# Fitting a nanobody to a helical face of a NifU domain

A protein surface that mixes charged and hydrophobic side chains poses a chemical problem: a binder has to cover the nonpolar patches without leaving nearby polar groups short of partners. The site studied here was such a surface, a mostly helical face where glutamates and arginine lay beside valine, leucine, tyrosine and tryptophan. The target was a NIF system FeS cluster assembly NifU C-terminal domain-containing protein from Armatimonadota, and the binder was a nanobody (VHH).

Target sequence: MLDEVRDAMVEVQAYARSHGGRIELIGVDEKGNVSVRFRGTCRGCPLSEITLRNGIEQRLREWVPGVRSVIRRD

Starting nanobody: QVQLVQSGGGLVQAGGSLRLSCAASVRHFEEYVVGWYRQAPGKQRELVADIRLFGRTRYADSGKGRFTISRDNAKNTVYLQMNRLKPEDTAVYYCHASLFFNPDDEAWGQGTQVTVSS

Structure prediction before any mutation:
């Protein structure tokens, strides 16, 4: 699961970088909860951090079987 | 509002080829996941292929090796090249677009009939 999530996160991270931010993948637990950390400011992002977290969650659940949720960590 | 206009399709003999096109009316086409679904009579709509923001593709097993999805961001257009068509490929084909980070922001094309005769 971690390798599949890491692979799916490549596009997420590229998007964040193109808008001046960075999204770090911290890990995936055995229940399918994906932990991420938002770094920098997404001042050029068209979406709020809440909308980004929800969108990432929907896409990961679509692309990686077993993903349950995405959790933002400080 | 996102509008998707499809072209291509039609009647073709088994073994033939068709190319479907879908033009989108959006500002930031490069931020959309775009793809193709199909629906045969009495069946559920199913994914055929999609292509993500940076060119990563996903194909359903039914068309893998015969179908190729591509996108041209300069023209706001996604294409499906279908080769070695079979009667089982007969369906209405729908173009689909959804915003990468807000998948509920989506649109469907009007549909185009593809009929493959034996």
């Amino acid at each position: 699961m971690l390798d599949e999530v890491r692979d799916a996160m490549v596009e997420v991270q590229a998007y964040a970088r193109s808008h001046g931010g960075r999204i770090e993948l911290i890990g995936v637990d055995e229940k399918g909860n994906v932990s991420v950390r938002f770094r920098g400011t997404c001042r050029g992002c068209p979406l709020s951090e809440i909308t980004l977290r929800n969108g990432i969650e929907q896409r990961l659940r679509e692309w990686v079987p077993g993903v349950r949720s995405v959790i933002r960590r400080d | 509002q996102v509008q998707l206009v499809q072209s291509g399709g039609g009647l073709v003999q088994a073994g033939g080829s068709l190319r479907l096109s879908c033009a989108a009316s959006v500002r930031h086409f490069e931020e959309y996941v775009v793809g193709w679904y199909r629906q045969a009579p009495g069946k559920q709509r199913e994914l055929v292929a999609d292509i993500r923001l940076f060119g990563r593709t996903r194909y359903a097993d039914s068309g893998k090796g015969r179908f190729t999805i591509s996108r041209d961001n300069a023209k706001n257009t996604v294409y499906l090249q279908m080769n070695r068509l079979k009667p089982e490929d007969t369906a209405v084909y729908y173009c689909h677009a959804s915003l990468f980070f807000n998948p509920d922001d989506e649109a469907w094309g009007q549909g185009t009939q593809v009929t493959v005769s034996s």

Residues are numbered sequentially along each chain, not by an antibody scheme. All structures and effects came from computation, and none was measured by experiment. Each step made one substitution in the template, meaning the best design up to that point, and compared the variant with it.

## Step 1: P103->W

The binder's P103, in CDR3, rested against target Q58 and R59. Replacing it with tryptophan had a negative predicted effect. The variant could not be placed on the target with confidence, so its contacts were unknown. The large indole may not have fitted, or the loop may have needed proline's constrained backbone.

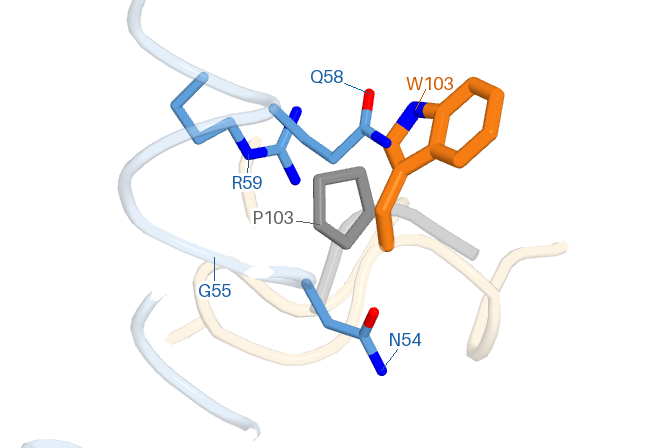
P103->W is shown near target N54, G55, Q58 and R59, with the old side chain gray, the new one orange and target residues blue. The close-ups each come from a single predicted structure, whose polar contacts are dashed; a bond that most other predictions lack is treated as absent in the text.

## Step 2: L53->T

In CDR2, binder L53 only grazed target E11. With threonine there, predicted binding was about the same. T53 hydrogen-bonded to E11 through both backbone and side chain, but such bonds often just replace those made with water, which may explain the lack of gain.

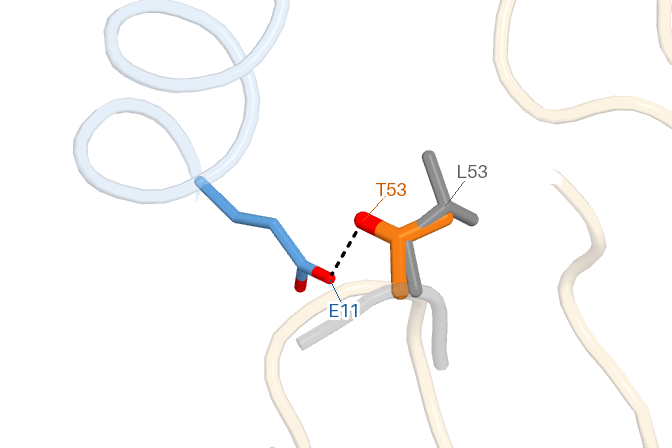
L53->T is shown beside target E11.

## Step 3: D104->F

Binder D104, in CDR3, made only marginal contact with target Q58. The predicted effect of phenylalanine was neutral. Its ring lay against target N54, a polar neighbor that probably offered little hydrophobic surface to bury.

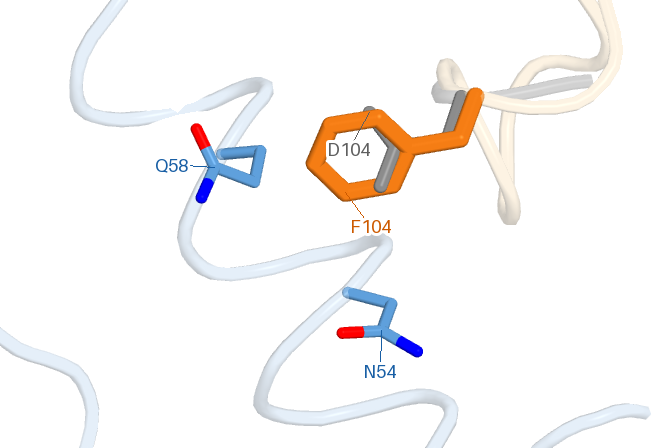
D104->F is shown with target N54 and Q58.

## Step 4: L99->Y

The binder's L99, also in CDR3, formed a backbone hydrogen bond to target R59. The tyrosine variant was expected to bind about as well as the template. The bond survived, as a main-chain interaction can when the side chain changes, although binder F101 lost contact with target V12 and I56.

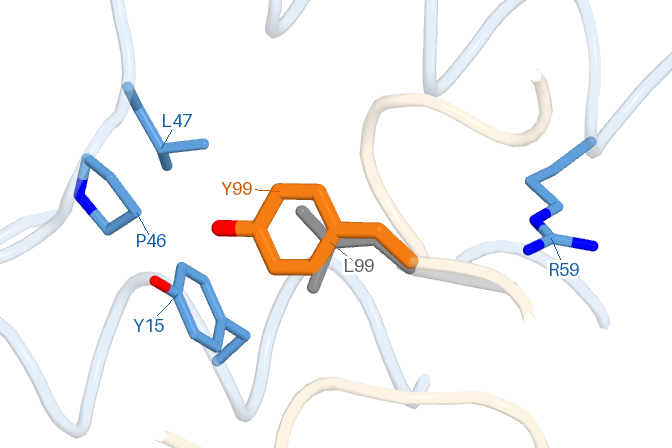
L99->Y is shown with target Y15, P46, L47 and R59.

## Step 5: E31->Y

In CDR1, binder E31 lay against target Y15. Tyrosine left the prediction essentially unchanged. Y31 leaned on the same target ring, and binder L53 settled against target E11. An aromatic partner for Y15 apparently offered no advantage over glutamate here.

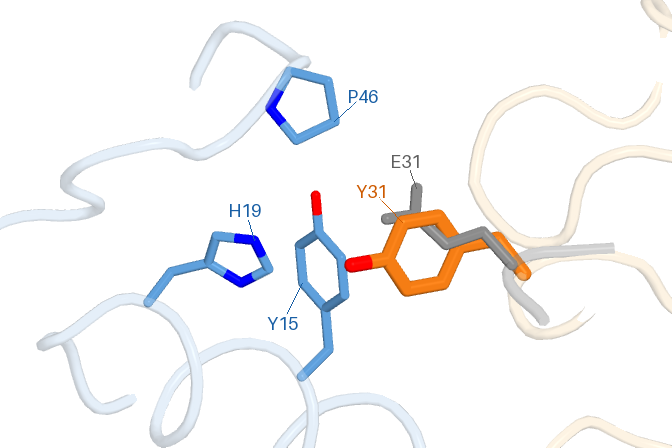
E31->Y is shown with target Y15, H19 and P46.

## Step 6: F54->W

Binder F54, in CDR2, covered target E11 and A14. Enlarging it to tryptophan had no clear predicted effect. W54 kept both neighbors and also reached target Y15, but the added contact may have been too exposed to count for much.

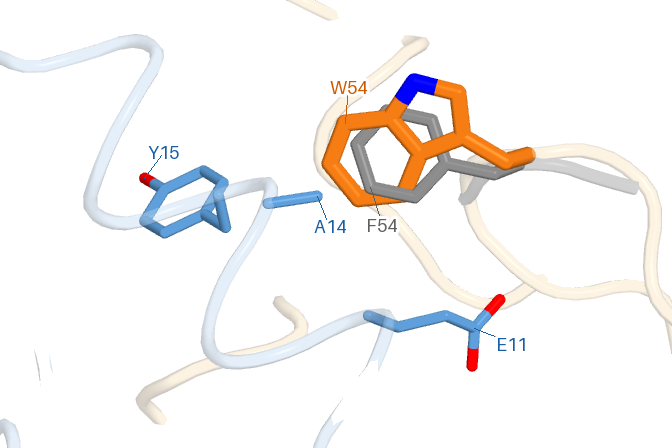
F54->W is shown against target E11, A14 and Y15.

## Step 7: V33->I

The binder's V33, in CDR1, sat against target R59. Isoleucine was expected to make neither a stronger nor a weaker binder. I33 still touched R59 and extended to target W63, which suggested that there was room for an extra carbon but little reward for it.

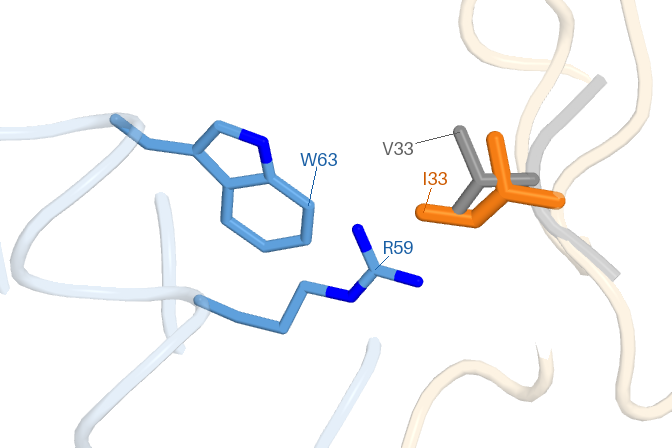
V33->I is shown with target R59 and W63.

## Step 8: S98->D

Binder S98, in CDR3, hydrogen-bonded to target R59 through its backbone and its hydroxyl. The aspartate variant was expected to be a weaker binder. No reliable binding arrangement emerged. A carboxylate beside an arginine looks attractive, but it needs suitable geometry and is costly to strip of water, and this position may not have accommodated it.

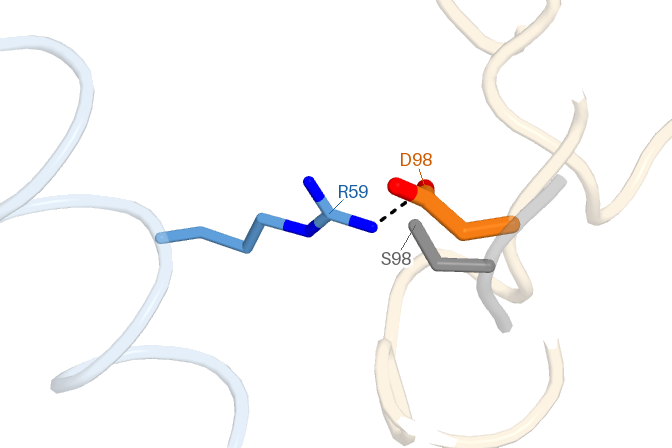
S98->D is shown beside target R59.

## Step 9: F54->H

Histidine was tried next in place of binder F54, the ring that covered target E11 and A14. The predicted effect was neutral. H54 touched target V10 instead. Elsewhere in the binder, R52 formed a salt bridge with target D7, R56 lay against D7 and L53 against target E11, while F101 left target I56. These shifts may have balanced out; with step 6, they suggested that position 54 tolerated quite different rings.

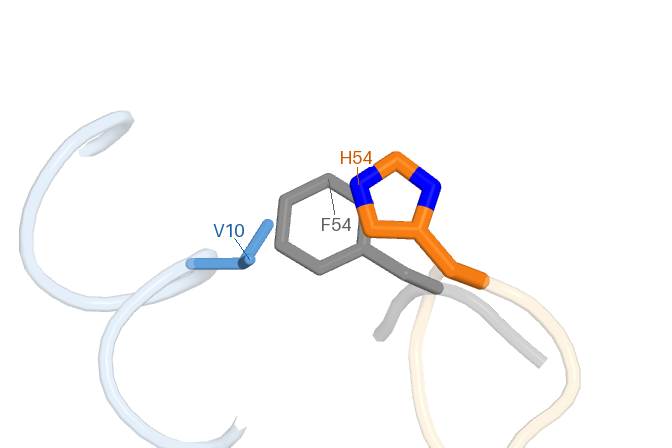
F54->H is shown near target V10, with the old binder laid onto the new pose.

## Step 10: S98->K

Binder S98, the hydrogen-bonding partner of target R59, was changed to lysine. Here the predicted effect was negative, and the variant had no dependable pose. Repulsion from R59 was plausible, but the opposite charge had also fared worse, so a poor fit or the missing hydroxyl was a more general explanation.

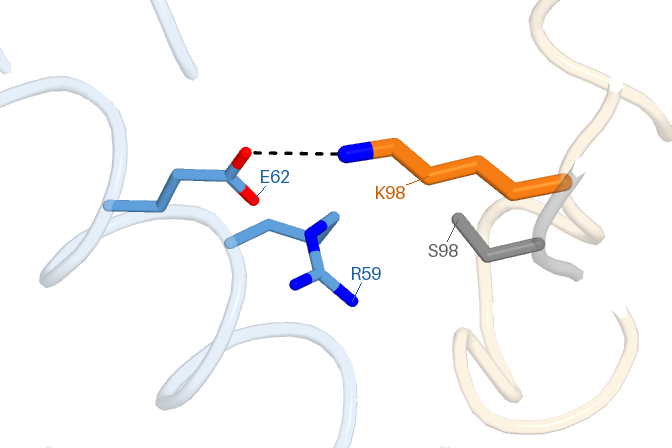
S98->K is shown with target R59 and E62.

## Step 11: R58->M

In CDR2, binder R58 formed a salt bridge with target E62. Methionine left the expected binding much as it was. M58 had no persistent contact with the target, so the bridge seemed dispensable in this template, perhaps because water already screened it.

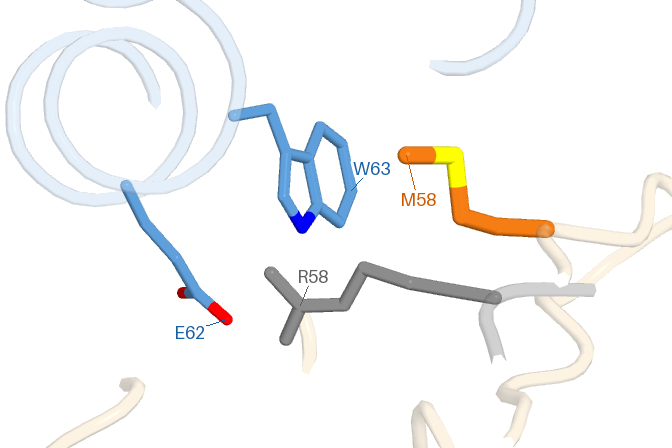
R58->M is shown with target E62 and W63.

## Step 12: S98->Y

Tyrosine replaced binder S98, whose hydroxyl and backbone both engaged target R59. A weaker binder was expected from this change, and its placement on the target was uncertain. Tyrosine carries a hydroxyl too, but at the far end of a ring. Acidic, basic and aromatic replacements had now all fared worse, which pointed to a need for serine's size and short reach.

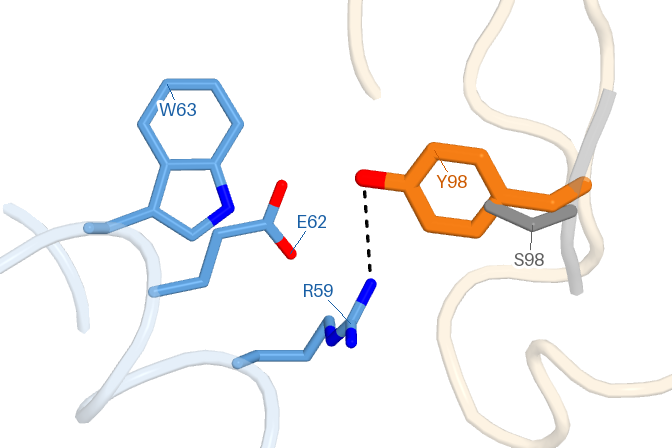
S98->Y is shown with target R59, E62 and W63.

## Step 13: R52->E

Binder R52, in CDR2, lay against target E11 and W63 and formed a salt bridge with E11. Reversing its charge had a negative predicted effect. The model gave no trustworthy complex. Glutamate would have removed the bridge and brought an acid up to another acid, a likely source of repulsion.

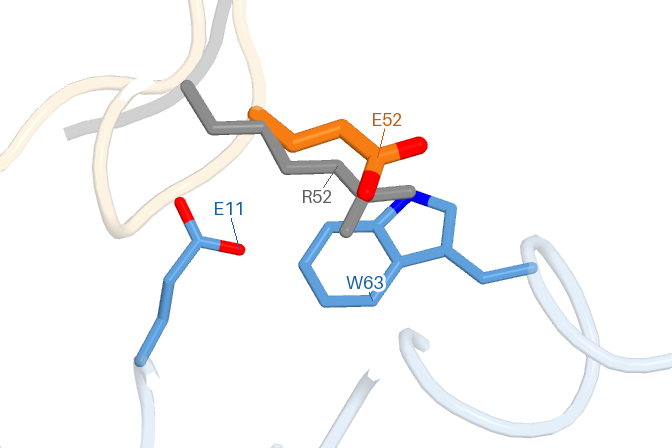
R52->E is shown near target E11 and W63, with the variant laid onto the earlier design's pose.

## Step 14: F100->Y

The binder's F100, in CDR3, nestled against target V12, R59 and W63, with a backbone hydrogen bond to R59. The tyrosine variant was expected to be a stronger binder and became the template.

Y100 kept the backbone bond, lay against target E11, V12 and W63, and added a hydrogen bond to E11. The ring could probably go on covering nonpolar surface while its hydroxyl satisfied the neighboring carboxylate. Elsewhere, binder V33 met target W63, binder L53 met target E11, and binder R56 formed a salt bridge with E11. Binder E31 and R52 stopped packing against target Y15 and E11, respectively.

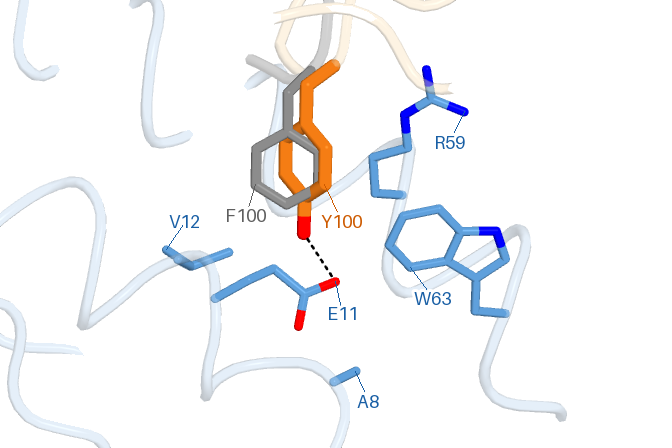
F100->Y is shown among target A8, E11, V12, R59 and W63.

## Step 15: L99->I

In the template, now carrying Y100, binder L99 still made its backbone hydrogen bond to target R59. The predicted effect of isoleucine was negative. The bond remained, and binder D50 came close to the like-charged target E62, but the contacts gave no clear explanation. Since tyrosine had been tolerated in the earlier template, isoleucine's branching next to the backbone may have mattered more than its size.

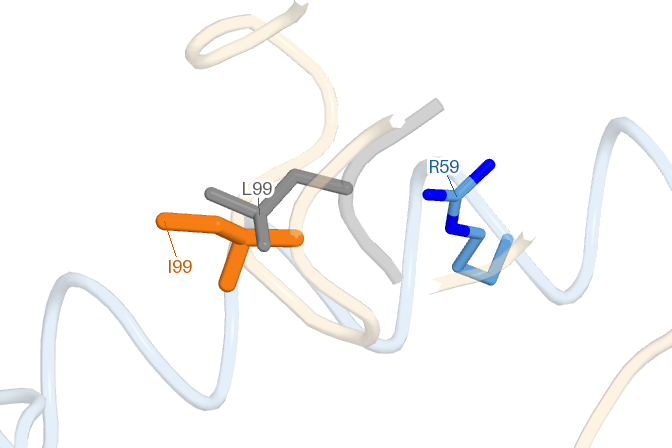
L99->I is shown beside target R59.

## Step 16: S98->G

Binder S98, which in this template held target R59 by a side-chain hydrogen bond, was trimmed to glycine. The variant was expected to be a weaker binder. G98 reached R59 only through its backbone. Smallness alone was therefore not enough, and all the substitutions here fitted the inference that the position needed a hydroxyl close to the main chain. Glycine may also have loosened the loop.

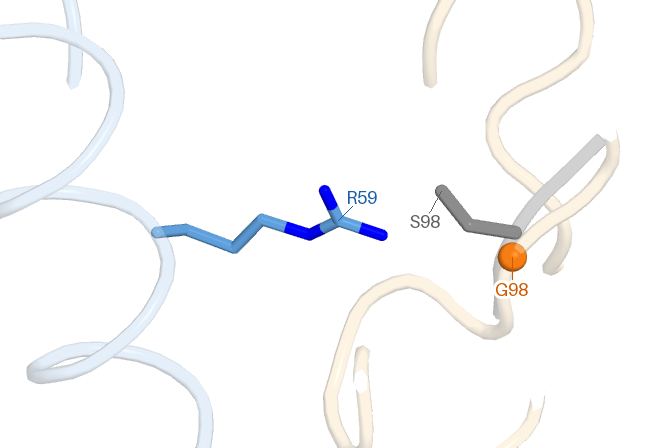
S98->G is shown beside target R59.

## Step 17: F101->L

Binder F101, in CDR3, occupied a largely hydrophobic patch formed by target V12, Y15, L47, L52, G55 and I56. For leucine the predicted effect was positive, and the substitution joined Y100 in the template.

L101 kept target V12, Y15, L52 and I56 but gave up L47 and G55. Binder E31 gained hydrogen bonds to target Y15 and H19, and binder D50 lay near target E62. Binder V33, L53 and F54 lost contact with target W63, E11 and Y15, respectively. The smaller, more adaptable side chain may have let the nanobody seat itself better, even though it touched less of the patch.

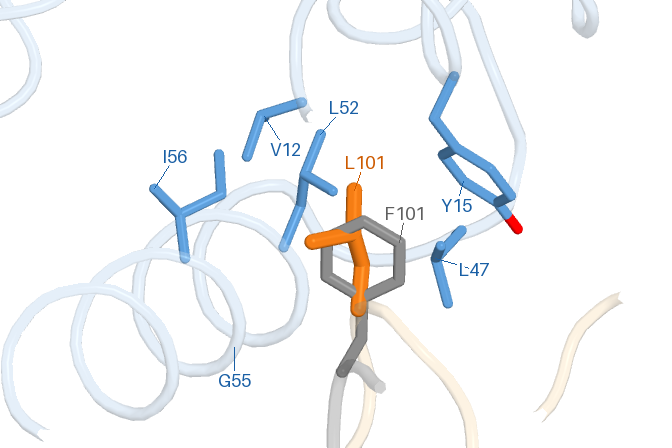
F101->L is shown among target V12, Y15, L47, L52, G55 and I56.

## Step 18: E31->D

Binder E31, by now hydrogen-bonded to target Y15 and H19, was shortened to aspartate. The predicted effect was strongly positive, and D31 was carried forward with Y100 and L101.

D31 kept the hydrogen bond to target H19 and rested against Y15 instead of bonding to it. Binder R52 gained a salt bridge with target E62, while also nearing the like-charged target R59, and binder R56 met target W63. Binder F54, Y100 and P103 stopped packing against target E11, W63 and R59, respectively. Aspartate has less flexibility to lose on binding and may have drawn CDR1 closer, although the contacts did not fully account for so large a gain.

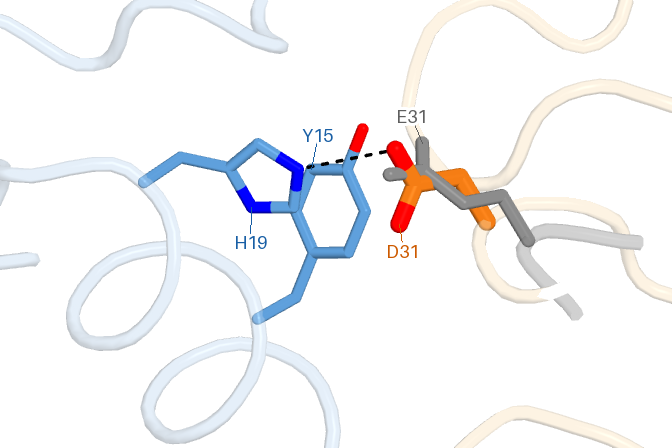
E31->D is shown with target Y15 and H19.

## Step 19: R52->K

Binder R52 now formed salt bridges with target E11 and E62, lay against E11 and W63, and sat near target R59. Lysine gave what was expected to be a weaker binder, so arginine stayed. K52 touched E11 and kept the bridge to E62, but lost the E11 bridge and the W63 contact. Together with step 13, this suggested that positive charge was only part of the requirement: arginine's broad, flat guanidinium group can span separate acids and lie against an aromatic ring.

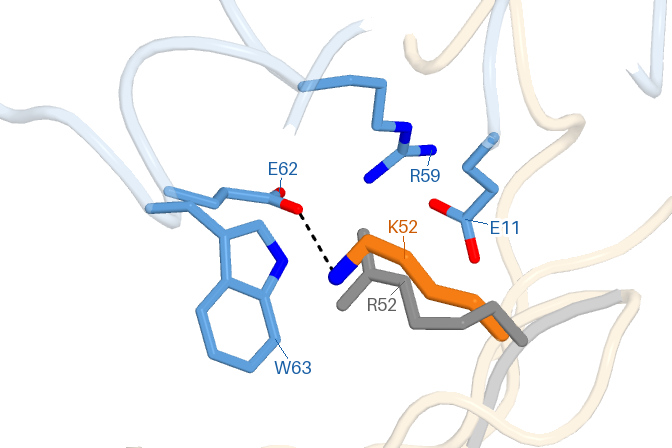
R52->K is shown with target E11, R59, E62 and W63.

## The resulting design

The best design combined F100->Y, F101->L and E31->D. It was expected to be a far stronger binder than the starting nanobody, and its interface was modelled with confidence.

Final nanobody: QVQLVQSGGGLVQAGGSLRLSCAASVRHFEDYVVGWYRQAPGKQRELVADIRLFGRTRYADSGKGRFTISRDNAKNTVYLQMNRLKPEDTAVYYCHASLYLNPDDEAWGQGTQVTVSS

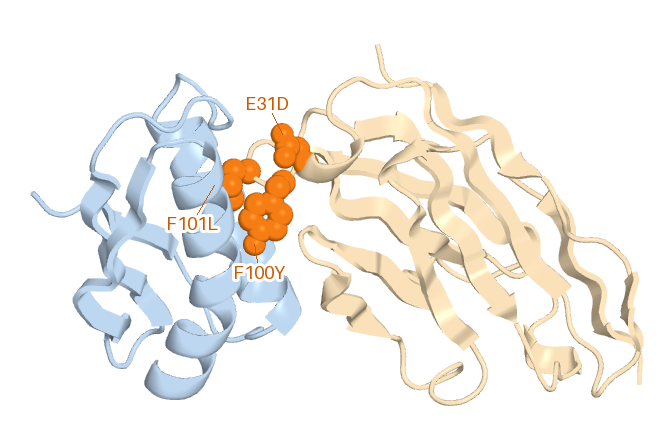
The whole final complex is shown with the target pale blue, the binder pale orange and the side chains that differ from the start as orange spheres.

## What this target wants from a binder

The predictions favored a CDR3 that matched both the polar and the nonpolar parts of the site. Target R59 was held by the hydroxyl of binder S98 and the backbones of binder L99 and Y100. Position 100 did best with tyrosine, whose ring finally lay against target E11, V12, Y15 and R59, with hydrogen bonds to E11 and the backbone of V12. At position 101, leucine was preferred to phenylalanine for the patch of target V12, Y15, L52 and I56.

Outside CDR3, the predictions favored aspartate at binder position 31, against target Y15 and H19, though it was tried only with Y100 and L101 present. They also favored arginine at position 52, between target E11 and E62 and against W63. Binder positions 33, 53, 54, 58 and 104 tolerated the substitutions tried in the starting design, and added contacts there brought no predicted gain.

The changes to avoid, by these predictions, were replacing binder S98, exchanging R52 for glutamate or even lysine, and putting isoleucine at 99 or tryptophan at 103. Every predicted gain came from a modest adjustment of length, shape or polarity in a side chain that already touched the target.